# Fitting an antibody to mannose-1-phosphate guanylyltransferase 1

Acidic side chains, greasy side chains and exposed backbone sit side by side at this site on bacterial mannose-1-phosphate guanylyltransferase 1. An antibody Fv must cover the nonpolar parts without leaving charges or hydrogen-bonding groups stranded away from water. All structures and outcomes here are computed predictions, not measurements.

Target: MREPVQRVAKPWGHELLIAHTESYVGKILVIEPGEALSLQLHRVKDETFHVVRGEIELVVEEEGVLVAQPLRPGESYRVPAGTRHRMIAGPEGCELFEVSTPHLEDVVRLEDRYGRS

Starting Fv: VH: DVQLQESGPSLVKPSQTLSLTCSVTGDSITSQAWSWIRKFPGNRLEYMGFVRKSGDAYYNPSLKSRISITRDTSKNQYYLDLNSVTTEDTATYYCANLRVDYWGQGTLVTVSA VL: DIVLTQSPATLSVTPGNSVSLSCRASQSVDDLLHWYQQKSHESPRLLIKYVSVLESGIPSRFSGSGSGTDFTLSINSVETEDFGMYFCQQGYNQPPTFGGGTKLEIK

H: and L: mark the antibody's heavy and light chains, each numbered sequentially, and unprefixed residues belong to the target. The site centres on Glu61 to Pro70, two strands joined by a turn at Glu63 and Gly64. Each mutant is compared with the baseline, the best design so far, and its substitutions carry forward only if it ranks better.

## The turn and the strand beyond it

The first mutant is H:Arg52Leu + L:Lys49Arg. In CDR-H2, H:Arg52 hydrogen-bonds to the Ala68 backbone and rests against Gln69, while the framework residue L:Lys49 has no steady contact. The mutant ranks better and becomes the baseline. H:Leu52 lies against Val67, and L:Arg49 reaches Glu63 with a salt bridge and a backbone hydrogen bond. Both matches make chemical sense, and either could supply the gain.

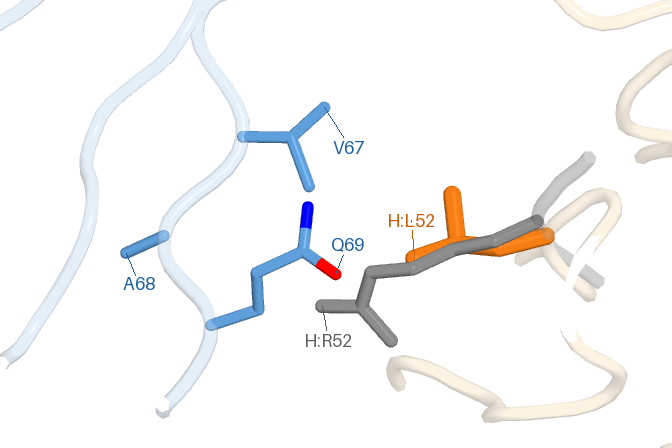
H:Arg52Leu beside Val67, Ala68 and Gln69, with the old side chain gray, the new one orange and target residues blue. These views use one predicted model apiece and draw its polar contacts as dashes; a bond that most other predictions lack is treated as absent in the text.

H:Leu52Arg + L:Gln94Arg replaces that leucine on Val67 and a CDR-L3 glutamine bonded to the Leu66 backbone. It ranks far worse, and no reliable binding pose emerges. Two long cations may suit this nonpolar strand poorly, although the starting design did accommodate H:Arg52.

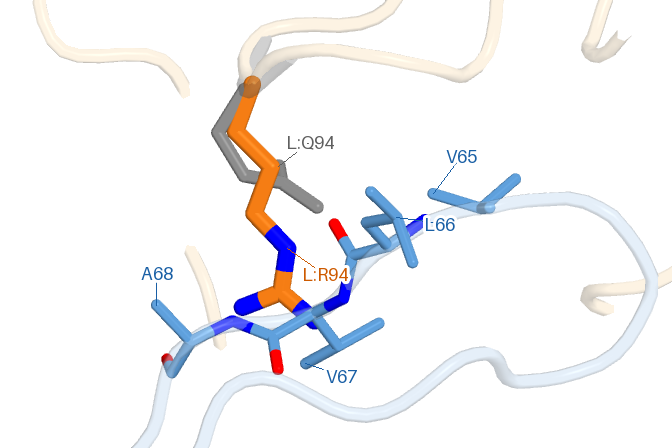
L:Gln94Arg, overlaid on the earlier pose, near Val65, Leu66, Val67 and Ala68.

L:Tyr92Leu + L:Gln94Val changes the same glutamine and a CDR-L3 tyrosine that covers Leu39 and Leu66 and hydrogen-bonds to Glu111. The pair ranks worse. Both new side chains merely graze the strand, both hydrogen bonds disappear, and H:Arg99 loses its salt bridge to Glu63. Hydrophobicity apparently cannot replace reach and polar pairing here.

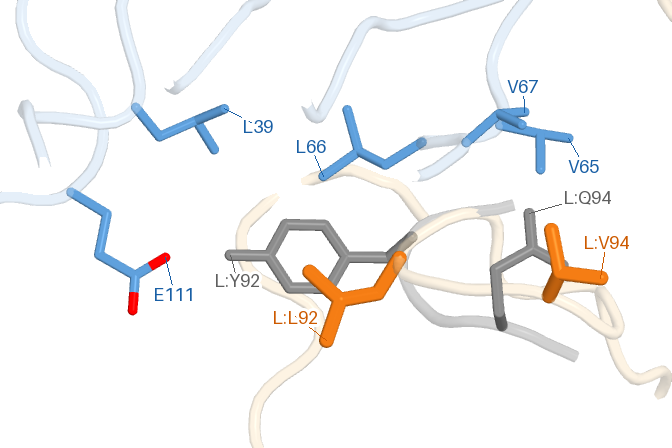
L:Tyr92Leu + L:Gln94Val with Leu39, Val65, Leu66, Val67 and Glu111.

## Where the antibody meets Gly64 and Leu66

In H:Leu52Arg + L:Leu32Phe, the outgoing residues are the leucine on Val67 and a CDR-L1 leucine nestled among Gly64, Leu66 and Arg84. The result ranks far worse, with the pose uncertain. A rigid ring may crowd that niche, but the returning arginine confounds the comparison.

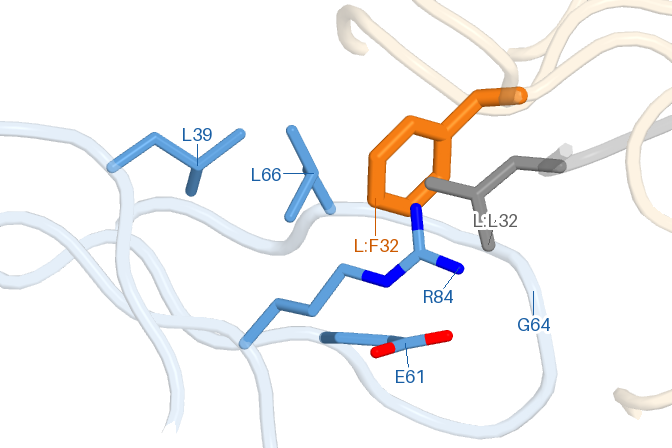
L:Leu32Phe among Leu39, Glu61, Gly64, Leu66 and Arg84.

Next comes H:Phe50Ala + L:Gly91Asn. H:Phe50 leans on Val67, and L:Gly91 forms a backbone-to-backbone hydrogen bond with Leu66. This mutant also ranks far worse and cannot be placed with confidence. Such backbone pairing needs a close approach, which asparagine may obstruct, though losing the ring could contribute.

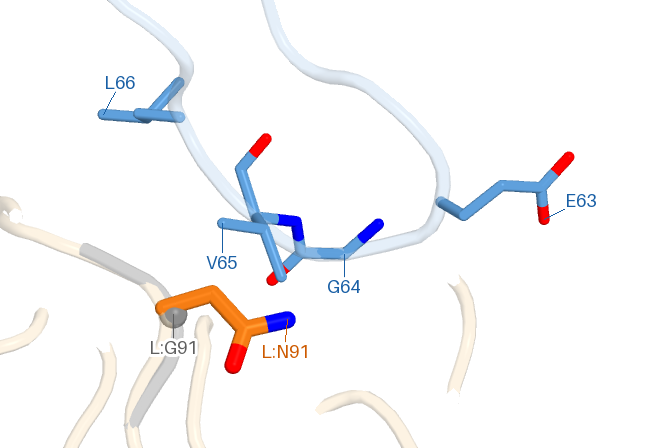
L:Gly91Asn, overlaid on the earlier pose, beside Glu63, Gly64, Val65 and Leu66.

L:Leu32Lys alone changes the residue touching Gly64, Leu66 and Arg84. It ranks far worse, with no dependable pose, and this time the cause is a single substitution. Lysine brings positive charge near Arg84 and lacks leucine's branching, so the niche probably needs a nonpolar group of the right shape.

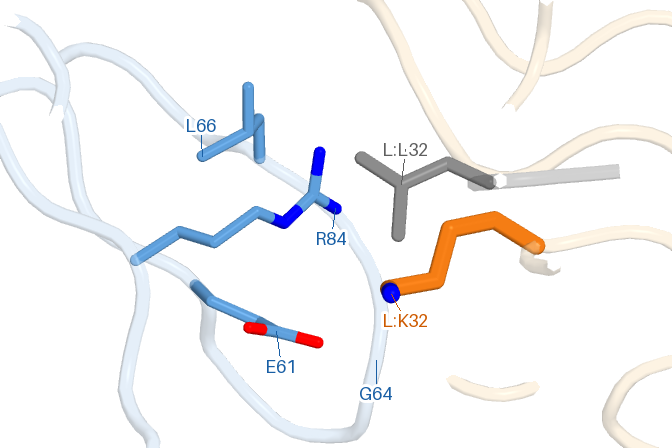
L:Leu32Lys with Glu61, Gly64, Leu66 and Arg84.

## Around Val65 and the charged rim

L:Pro96Val replaces a CDR-L3 proline that only brushes Val65. The ranking is essentially unchanged, so proline stays. Valine sits more fully against Val65, but L:His34 stops packing against Gly64, and the two effects may cancel.

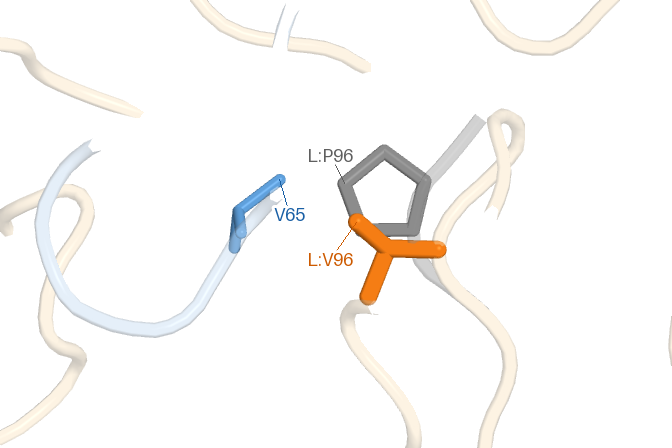
L:Pro96Val next to Val65.

H:Arg99Ala + L:Asp30Glu alters two salt bridges, from CDR-H3 to Glu63 and from CDR-L1 to Arg84. It ranks about level with the baseline and is not kept. L:Glu30 preserves its bridge, while H:Ala99 still touches Glu63 without pairing its charge. The H:Arg99 bridge thus seems dispensable, perhaps because L:Arg49 also serves Glu63.

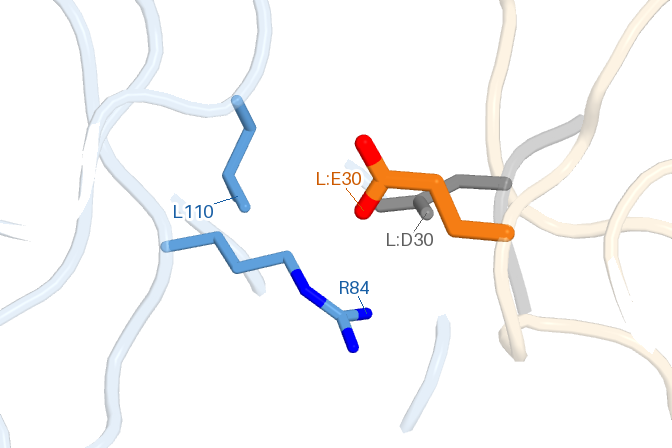
L:Asp30Glu near Arg84 and Leu110.

H:Val100Leu enlarges a CDR-H3 residue that has no steady target contact. It ranks better, giving a new baseline. The leucine makes no steady contact either, but H:Phe50 gains Val65 while L:His34 eases off Gly64. The benefit is presumably indirect, perhaps through packing within the antibody.

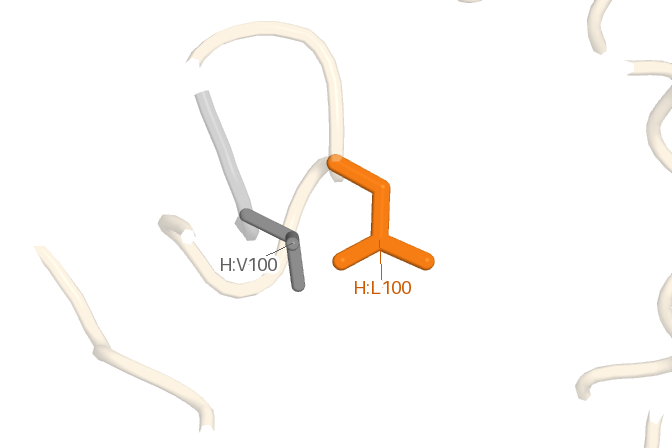
H:Val100Leu, with no target residue close enough to draw.

## CDR-H2 and the light-chain loops

H:Leu52Arg + L:Asp30Val swaps two residues that are lightly engaged in this baseline: H:Leu52 skims Glu62, Val67 and Gln69, and L:Asp30 skims Leu39, Arg84 and Leu110. The mutant ranks worse. H:Arg52 only grazes Val67 and Ala68, L:Val30 meets Glu111, and H:Phe50 and H:Tyr58 lose contact with Val65 and Val67, respectively. Every return to H:Arg52 has fared worse, though always alongside another substitution.

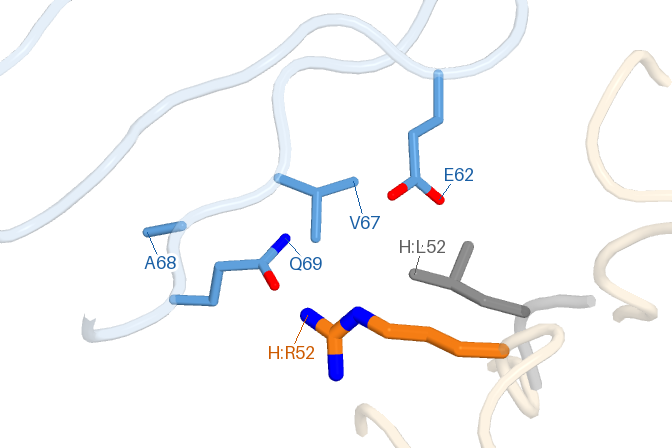
H:Leu52Arg with Glu62, Val67, Ala68 and Gln69.

H:Phe50Val + L:Asn93Gln shrinks the ring lying on Val65 and Val67 and lengthens a CDR-L3 residue with no steady contact. This pair ranks better and is carried forward. Neither new residue steadily touches the target. However, H:Asp56 now meets Pro70 and forms a salt bridge with Arg72, and L:His34 settles back onto Gly64, while L:Gln94 loses its bond to Leu66. The Fv may be reseating itself, though neither substitution is tested alone.

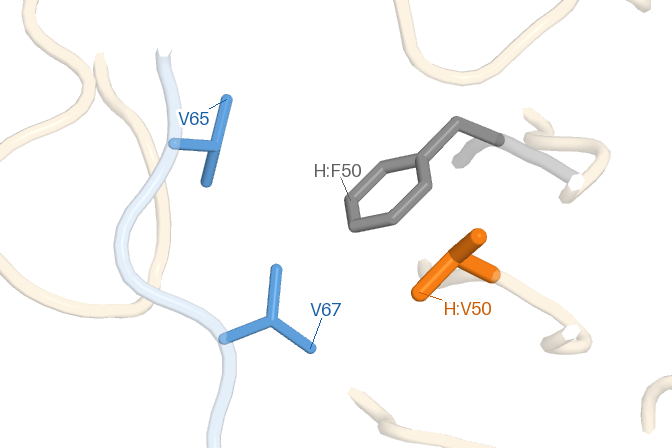
H:Phe50Val near Val65 and Val67.

L:Ser28Ala + L:Pro96Val combines a CDR-L1 position lacking steady contact with the proline that brushes Val65. The combination ranks better and takes over as baseline. L:Val96 and H:Leu98 both now press on Val65, while L:Ala28 stays clear of the target. Since L:Pro96Val was neutral earlier, the gain could reflect its changed surroundings or an indirect effect of alanine.

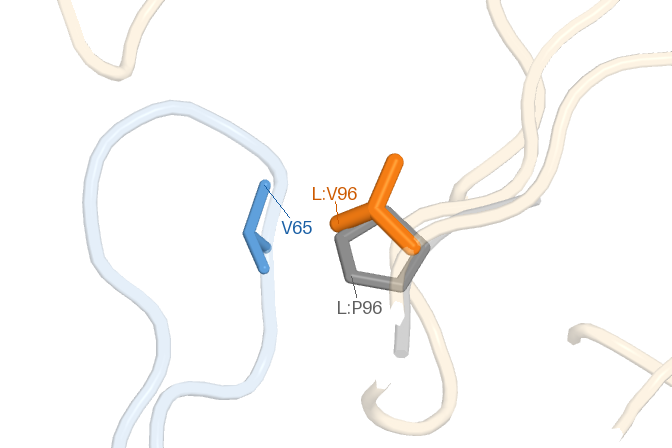
L:Pro96Val beside Val65.

## CDR-H3 over the turn

H:Leu98Tyr + H:Arg99Lys changes a leucine spanning Glu62, Glu63, Val65 and Val67, plus the arginine paired with Glu63. It ranks far worse, leaving the pose unresolved. Lysine keeps the charge, and even alanine was tolerated there earlier, so the bulky tyrosine is the likelier cause.

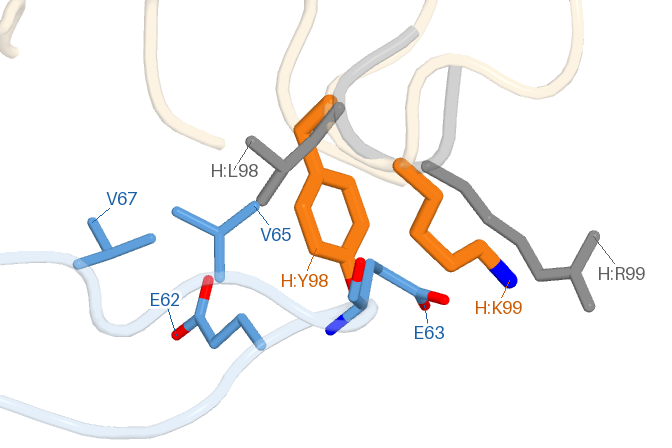
H:Leu98Tyr + H:Arg99Lys, overlaid on the earlier pose, with Glu62, Glu63, Val65 and Val67.

H:Ser54His + H:Leu98His replaces the same leucine and a CDR-H2 serine with no steady contact. Again the mutant ranks far worse. H:His54 reaches Gln69, and H:His98 hydrogen-bonds to the Glu62 backbone and retains Val65, but it gives up Glu63 and Val67. H:Asp56 also leaves Pro70. As with tyrosine, a flat ring may fit less well than branched leucine.

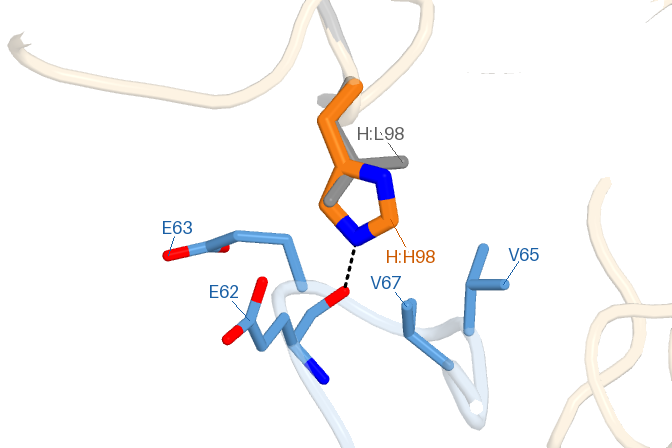
H:Leu98His among Glu62, Glu63, Val65 and Val67.

## The light-chain face and the flanking arginines

L:Tyr50Val + L:Gly91Ala involves the glycine paired with Leu66 and a CDR-L2 tyrosine that covers Gly64, hydrogen-bonding to its backbone and to Glu61. The outcome ranks far worse. L:Ala91 keeps the backbone bond and touches Val65, but L:Val50 loses all steady contact, and packing thins at H:Leu98, L:His34 and L:Val96. The missing tyrosine bonds are a plausible cause, as is wedging by the added methyl group.

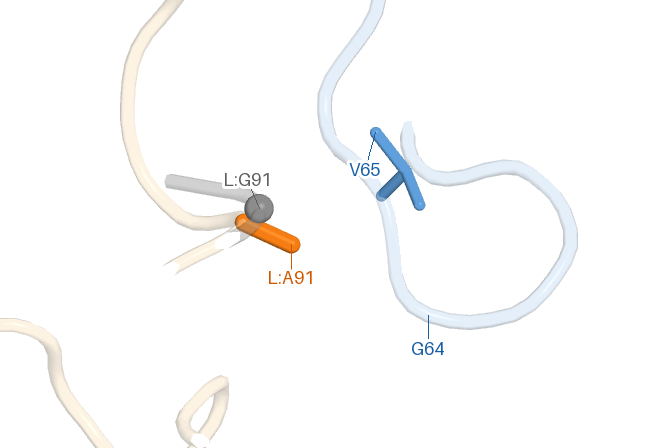
L:Gly91Ala beside Gly64 and Val65.

L:Leu32Pro + L:Val96Pro puts proline in place of the leucine among Gly64, Leu66 and Arg84 and the valine on Val65. It ranks far worse, without a credible pose. Earlier baselines tolerated L:Pro96, so suspicion falls on position 32, where proline would underfill the niche and constrain the loop.

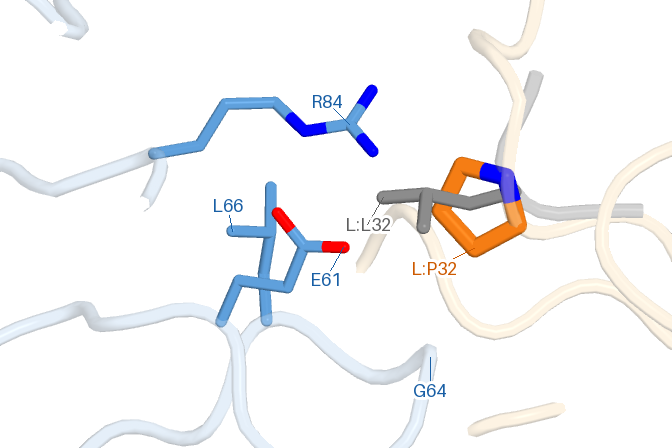
L:Leu32Pro, overlaid on the earlier pose, with Glu61, Gly64, Leu66 and Arg84.

H:Asp56Met + L:Asp31Tyr exchanges two acids: H:Asp56 touches Pro70 and pairs with Arg72, while L:Asp31 in CDR-L1 pairs with Arg84. This mutant ranks far worse, and its placement is uncertain. Neutral side chains cannot form either salt bridge, which probably matters, but the two losses cannot be separated.

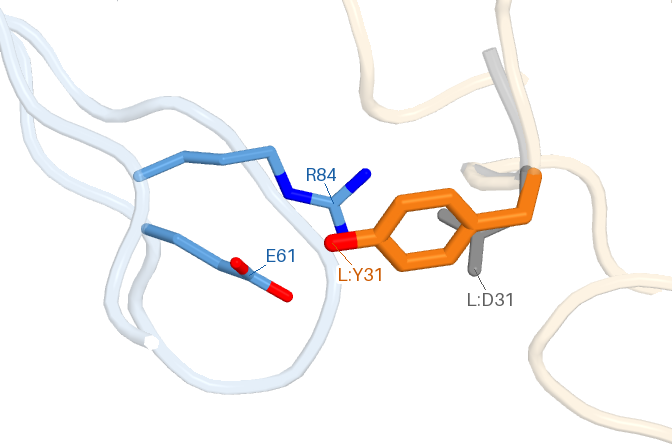
L:Asp31Tyr, overlaid on the earlier pose, near Glu61 and Arg84.

L:Tyr92Trp + L:Val96Asn changes the tyrosine that touches Leu39 and Leu66 and bonds to Glu111, along with the valine on Val65. It ranks far worse. Tryptophan keeps both leucines but loses Glu111, and asparagine scarcely reaches Val65. Both position 92 replacements lack tyrosine's hydroxyl, suggesting that it matters, though neither is tested alone.

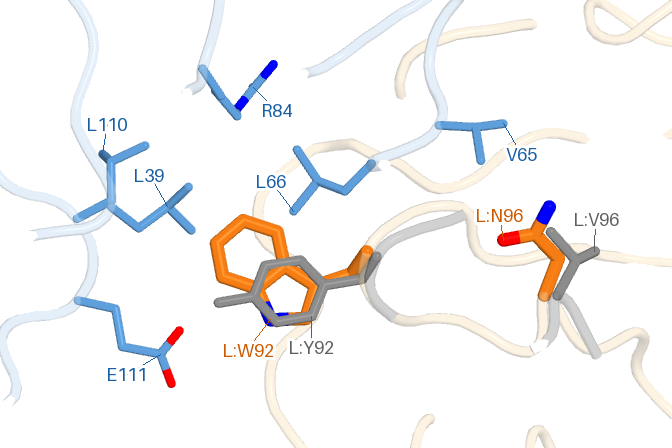
L:Tyr92Trp + L:Val96Asn with Leu39, Val65, Leu66, Arg84, Leu110 and Glu111.

## The complete interface

The best design is the baseline reached with L:Ser28Ala + L:Pro96Val, which also carries H:Phe50Val, H:Arg52Leu, H:Val100Leu, L:Lys49Arg and L:Asn93Gln. It ranks far better than the start, with a confidently predicted interface.

Final Fv: VH: DVQLQESGPSLVKPSQTLSLTCSVTGDSITSQAWSWIRKFPGNRLEYMGVVLKSGDAYYNPSLKSRISITRDTSKNQYYLDLNSVTTEDTATYYCANLRLDYWGQGTLVTVSA VL: DIVLTQSPATLSVTPGNSVSLSCRASQAVDDLLHWYQQKSHESPRLLIRYVSVLESGIPSRFSGSGSGTDFTLSINSVETEDFGMYFCQQGYQQPVTFGGGTKLEIK

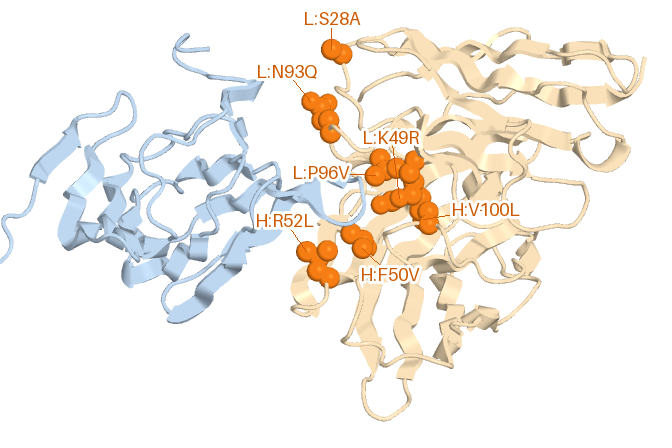
The whole final complex, with the target pale blue, the binder pale orange and side chains that differ from the start as orange spheres.

The predictions favor compact, branched nonpolar side chains along the central strand: L:Leu32 at Leu66, H:Leu98 and L:Val96 at Val65, and H:Leu52 at Val67. Around them, they favor keeping L:Gly91 paired with the Leu66 backbone, L:His34 bonded to Gly64, L:Tyr50 to Glu61 and Gly64, and L:Tyr92 to Glu111. At the rim, the favored design offers L:Arg49 to Glu63 and acids to the target's arginines, with H:Asp56 facing Arg72 and L:Asp30 and L:Asp31 facing Arg84. H:Arg99 appears more negotiable, and positions without steady contact, such as H:Leu100, can still help.

The clearest thing to avoid is lysine at L:32. On evidence from paired substitutions, the predictions also disfavor a ring or proline there, rings at H:98, arginine at H:52, any side chain at L:91, and removing the two tyrosine hydroxyls or the acids that face Arg72 and Arg84.